Client: Which surface of the target does this minibinder cover? The target is the Mutator MutT protein from Candidatus Magasanikbacteria.

Its sequence is: MIDAVLVYPIRDGKVLMIQGAQPYAPHYRKWNGPGGKLKDGQTFLECALAELFEETGLTALETEDVGLLTVFVDGCLTRRVRMYRVTQFSGIPTSNGREGALQWFSIYDIPAIPTLPADQHFLPWVLHGYFVHVDVYINDGLYSGHAIRPWDPKKL

The starting binder, 87 residues long, is: MEKRLKLKELLSEEDIKELKEKYPDYDDEELEIELNMIKHIIRKNKDKTDEEIKEILKERRDNSYGILGPWTESKGYKDLLEKIKKE

Consultant: It covers a patch of strands and loops where hydrophobic residues, including target Ile2, Val73 and Leu142, mix with charged ones, including target Lys37, Asp74 and Asp140. The binder meets them with its second and third helices and nearby loops. All structures and outcomes here are computed predictions, untested by experiment.

Client: With that design as the baseline, what does the binder mutation Asp27Leu do?

Consultant: It is predicted to bind far worse. Asp27, in a binder loop, forms a salt bridge with target Lys37. Leucine is similar in shape but uncharged, and the candidate has no reliable pose, so the charge pairing probably matters.

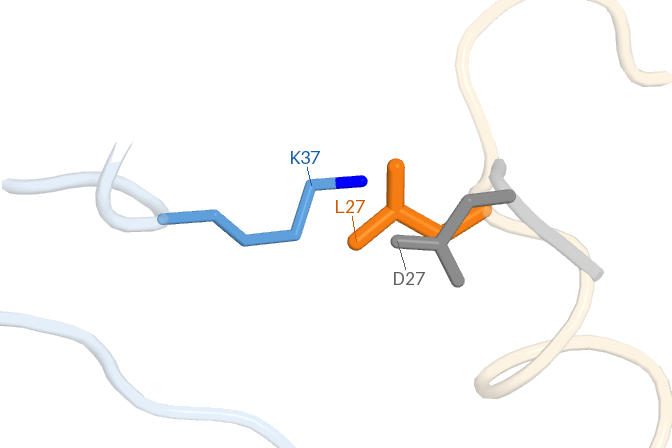
Asp27Leu is overlaid on the baseline pose near target Lys37, with the old side chain gray, the new one orange and target residues blue. Dashes in these pictures mark polar contacts in a single prediction; the discussion ignores those that don't recur across predictions.

Client: And Arg60Trp, in the third helix?

Consultant: That ranks far worse. Binder Arg60 hydrogen-bonds to the backbone of target Asp140 and rests against Asp140, Gly141 and Leu142. With tryptophan, the binder's placement becomes uncertain; a rigid, bulky ring may not follow this surface as a flexible arginine can.

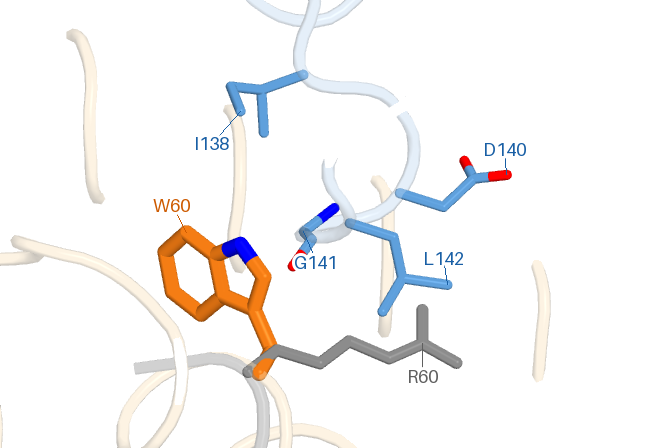
Arg60Trp is overlaid on the baseline pose beside target Ile138, Asp140, Gly141 and Leu142.

Client: What about His40Asn, in the second helix?

Consultant: It comes out ahead in the prediction and becomes the baseline. The histidine lies against target Asp74 and Asp140, hydrogen-bonding to the latter, whereas asparagine only grazes Asp74. Binder Ile33 also loses contact with target Ile2. These losses do not explain the gain.

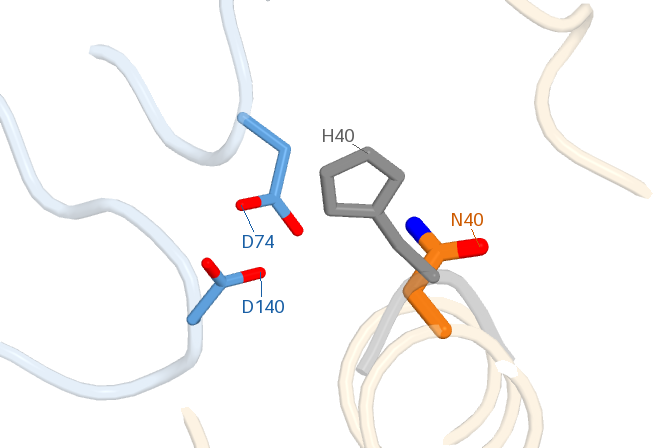
His40Asn is shown with target Asp74 and Asp140.

Client: How does Tyr23Asn + Glu29Asp + Glu30Tyr + Tyr65Phe fare?

Consultant: It is far inferior by the score, with no dependable pose. In the baseline, binder Tyr23 touches target Tyr24, binder Glu29 hydrogen-bonds to the backbone of target Met1, and binder Glu30 forms salt bridges with target Lys37 and Arg79. Binder Tyr65 hydrogen-bonds to target Asp119. Each mutation threatens something, so none can take the blame alone.

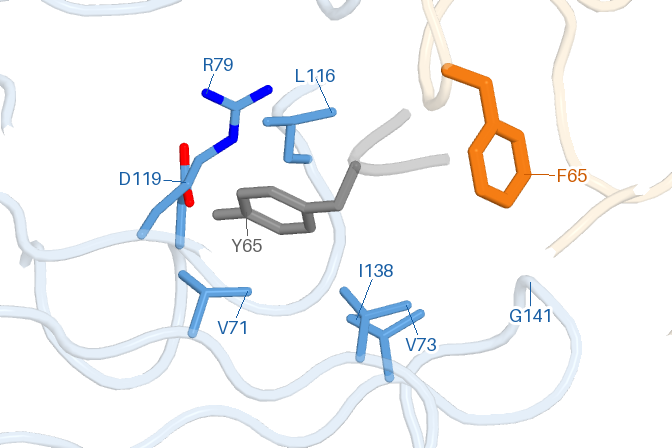
Tyr65Phe is overlaid on the baseline pose among target Val71, Leu116, Asp119 and Ile138.

Client: And Tyr65Trp alone?

Consultant: It is predicted to be harmless but no improvement, so the baseline stays. At this loop position, tryptophan keeps the packing against target Val71, Leu116 and Ile138 while losing the hydrogen bond to Asp119. That suggests the bond is dispensable when a large ring covers the patch.

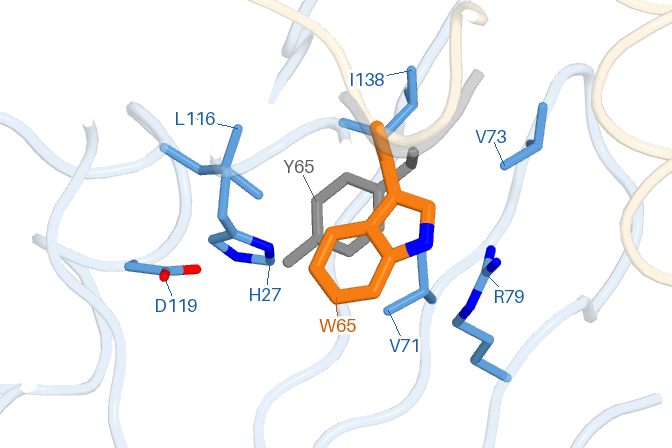
Tyr65Trp is shown among target Val71, Leu116, Asp119 and Ile138.

Client: What happens with Ile41Tyr + Arg60Lys + Asn63Phe + Pro70Phe?

Consultant: The candidate comes out far behind in the prediction and cannot be placed confidently. Binder Ile41, Asn63 and Pro70 ordinarily touch target Asp140, Leu142 and Tyr24, respectively, while binder Arg60 bonds to the backbone of target Asp140. The added rings may crowd the interface, or lysine may miss that bond; the effects cannot be separated.

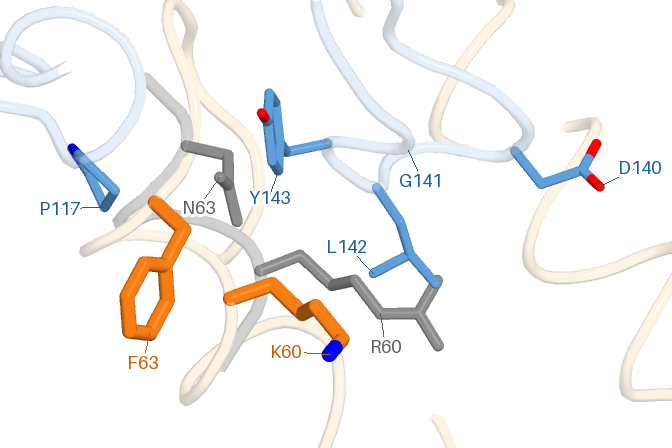
Asn63Phe and Arg60Lys are shown near target Pro117, Asp140, Gly141 and Leu142.

Client: How about Asp27Phe + Glu30Ile + Lys44Arg + Tyr65Phe?

Consultant: It is predicted to bind much worse, and its pose is unreliable. It removes the charges that binder Asp27 and Glu30 present to target Lys37, a plausible cause given Asp27Leu. However, it also alters binder Lys44, the partner of target Asp140, and removes the hydroxyl of binder Tyr65.

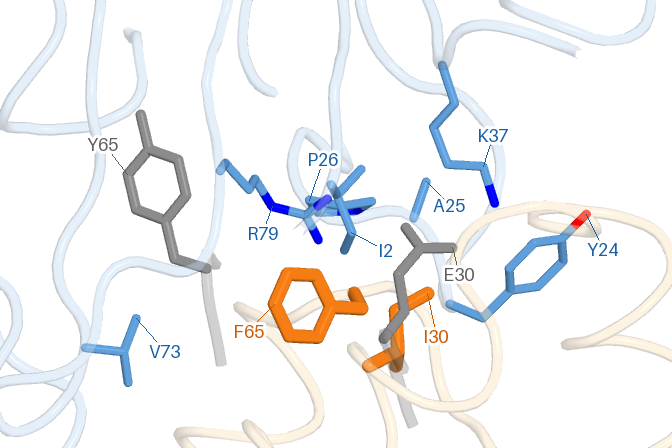
Tyr65Phe and Glu30Ile are overlaid on the baseline pose with target Ile2, Lys37, Val73 and Arg79.

Client: What does Asp62Asn do, in the third helix?

Consultant: It ranks about level with the baseline and is not kept. The aspartate forms a salt bridge with target Lys30, which the neutral asparagine merely brushes. Apparently this charge pair contributes little, so seeing a salt bridge does not establish its importance.

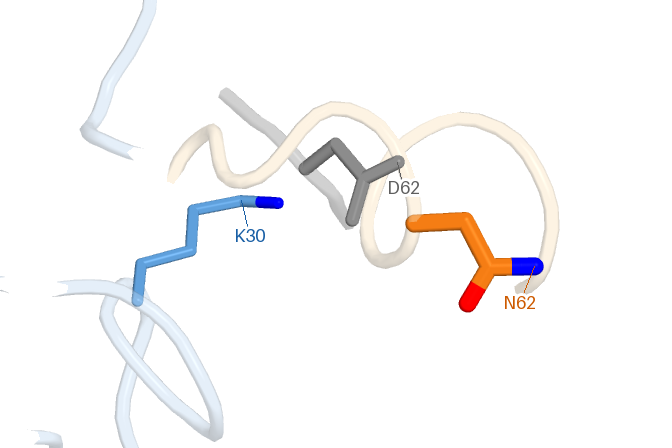
Asp62Asn is shown beside target Lys30.

Client: And next door, Asn63Thr?

Consultant: The prediction is essentially unchanged, and so is the baseline. Threonine retains the contact with target Leu142, adds one with Pro117 and hydrogen-bonds to the backbone of Gly141. The extra contacts bring no evident advantage.

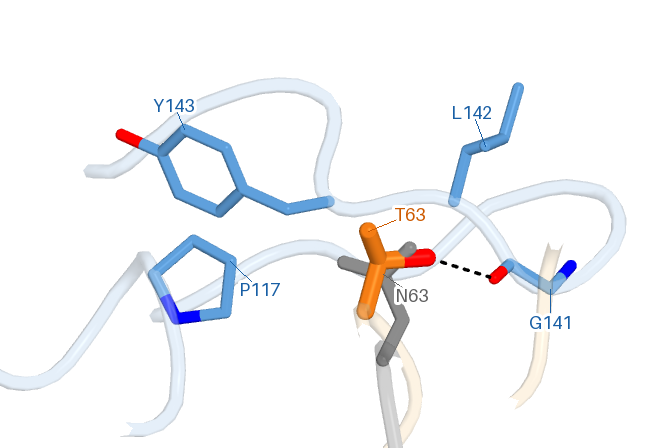
Asn63Thr is shown with target Pro117, Gly141, Leu142 and Tyr143.

Client: What about Lys22Glu, in the first helix?

Consultant: This mutation is predicted to be helpful and joins the baseline. Neither side chain touches the target consistently. Elsewhere, binder Arg60 loses its packing against target Gly141, and binder Tyr65 against target Leu116. The contacts offer no explanation, though the charge reversal might act through longer-range electrostatics or the binder's own fold.

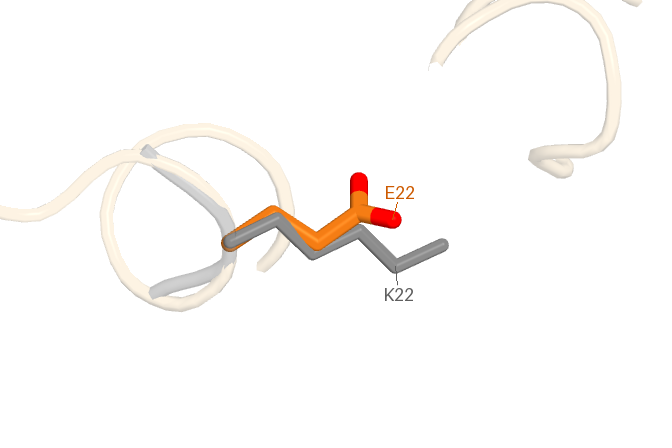
Lys22Glu is shown with no target residue close enough to draw.

Client: How does Asp15Asn + Asn40Asp + Arg61Phe + Ser64Gly compare?

Consultant: It is superior by the score and is carried forward. Binder Arg61 hydrogen-bonds to the backbone of target Pro23; phenylalanine instead lies against target Ala25 and Pro26, a nonpolar surface suited to a ring. Binder position 40 trades a hydrogen bond to target Asp74, present in the latest baseline, for contact with Asp140 and possible repulsion from Asp74. Binder position 15 makes no lasting contact, and position 64 only skims the target before and after.

Meanwhile, binder Met37 gains target Ile138, and binder Ile41 shifts from target Asp140 to Gly141 and Leu142, while binder Tyr26 and Arg60 lose bonds to the backbone of target Tyr24 and Asp140, respectively. The new nonpolar packing may outweigh the costs, but no single mutation can be credited.

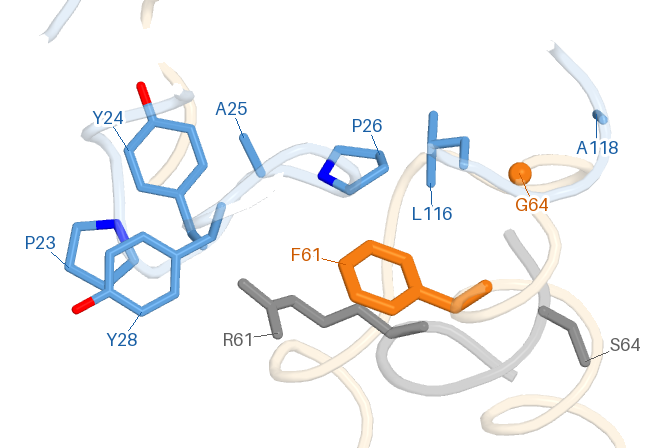
Arg61Phe and Ser64Gly are shown with target Pro23, Ala25, Pro26, Leu116 and Ala118.

Client: And Lys44Ile, in the second helix?

Consultant: It is predicted to be very harmful. Binder Lys44 forms a salt bridge with target Asp140, which isoleucine cannot do, and no convincing pose emerges. The positive charge may be especially useful now that binder Asp40 also sits by this acidic patch.

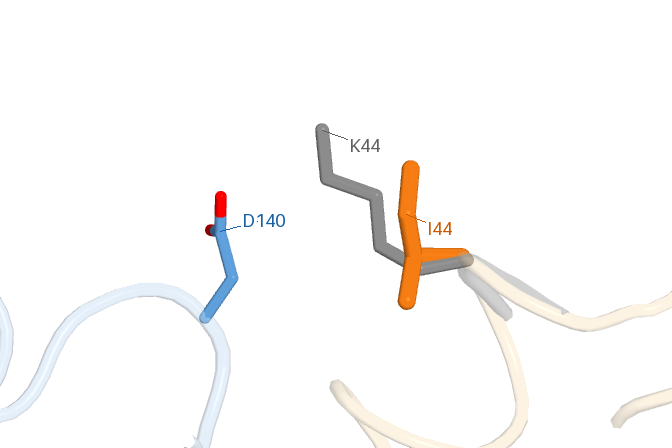
Lys44Ile is overlaid on the baseline pose beside target Asp140.

Client: What comes of Glu2Lys + Asn63Glu + Ile67Ser + Gly69Val?

Consultant: That candidate ranks much worse, with an uncertain pose. In the baseline, binder Asn63 shares a backbone hydrogen bond with target Ala118, binder Ile67 grazes target Tyr24 and Pro26, and binder Glu2 and Gly69 make no stable contact. Replacing a loop glycine with branched valine could strain the backbone, but the cause is unresolved.

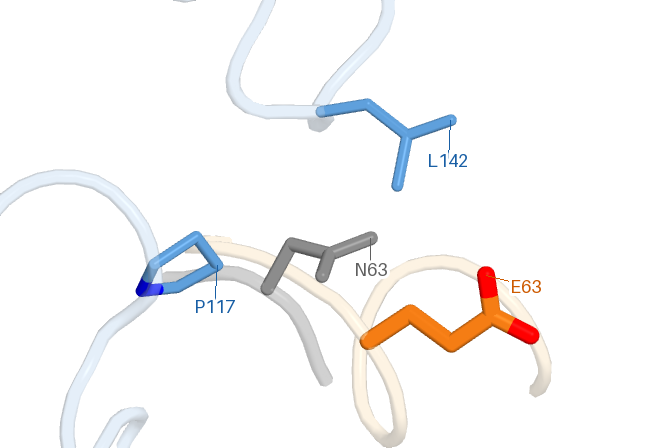
Asn63Glu is shown near target Pro117 and Leu142.

Client: And Met1Arg + Glu2His + Glu22Asn + Tyr23Phe?

Consultant: It roughly ties in the prediction, so the baseline stands. Binder position 1 loses contact with target Cys76, and position 2 stays unengaged. Target Tyr24 keeps a ring against it at binder position 23 and a light touch from position 22, and gains binder Pro70. Neither the terminal methionine nor the binder's Tyr23 hydroxyl seems essential in this combination.

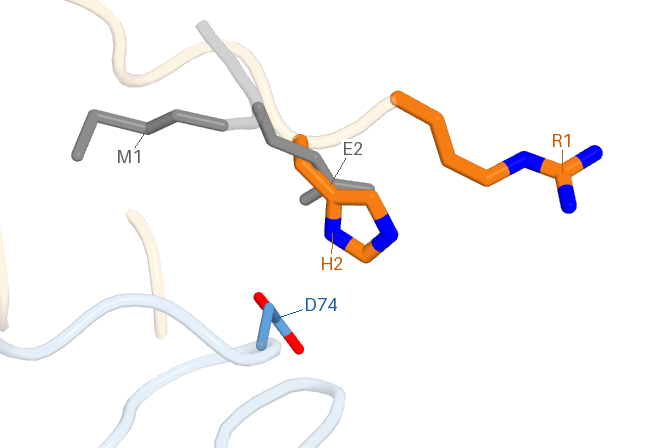
Met1Arg and Glu2His are shown near target Asp74, with the old binder overlaid on the new pose.

Client: What does Glu30Val do?

Consultant: It falls far behind in the prediction. From the second helix, binder Glu30 rests against target Ile2 and pairs with Lys37 and Arg79. Valine gives no trustworthy pose, probably because it lacks the reach and charge, and it also suits helices less well. The earlier combinations that replace this glutamate fit that reading.

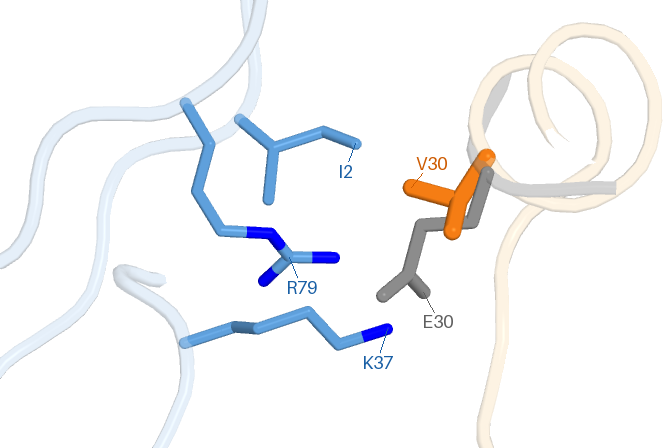
Glu30Val is overlaid on the baseline pose with target Ile2, Lys37 and Arg79.

Client: Which design is best overall?

Consultant: The one carrying Asp15Asn + Lys22Glu + His40Asp + Arg61Phe + Ser64Gly. It is predicted to bind far better than the start, with a confidently modelled interface.

Its sequence is: MEKRLKLKELLSEENIKELKEEYPDYDDEELEIELNMIKDIIRKNKDKTDEEIKEILKERFDNGYGILGPWTESKGYKDLLEKIKKE

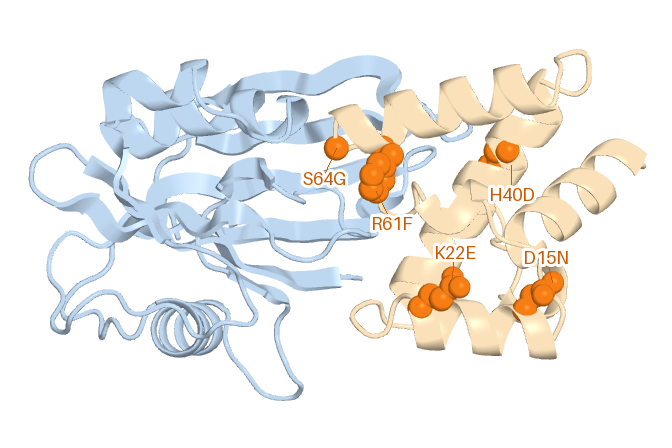
The whole final complex shows the target in pale blue, the binder in pale orange and side chains that differ from the start as orange spheres.

Client: So what does this target want from a binder?

Consultant: The predictions favor matched charges at particular sites: acidic side chains at binder positions 27 and 30, facing target Lys37 and, for position 30, Arg79, plus lysine at binder position 44, facing target Asp140. They also favor keeping binder Arg60, which reaches the target backbone around Gly141.

Nonpolar packing completes the modelled interface, with binder Met37 against target Val73 and Ile138, and binder Ile41 against target Leu142. Binder position 65 accepts tyrosine or tryptophan. Asparagine is preferred over histidine at binder position 40, and glutamate over lysine at 22, while binder Asp40 and Phe61 have support only as part of a group. Binder positions 62 and 63 tolerate modest polar substitutions.

The predictions argue against hydrophobic replacements at binder positions 27, 30 and 44, and against tryptophan at 60.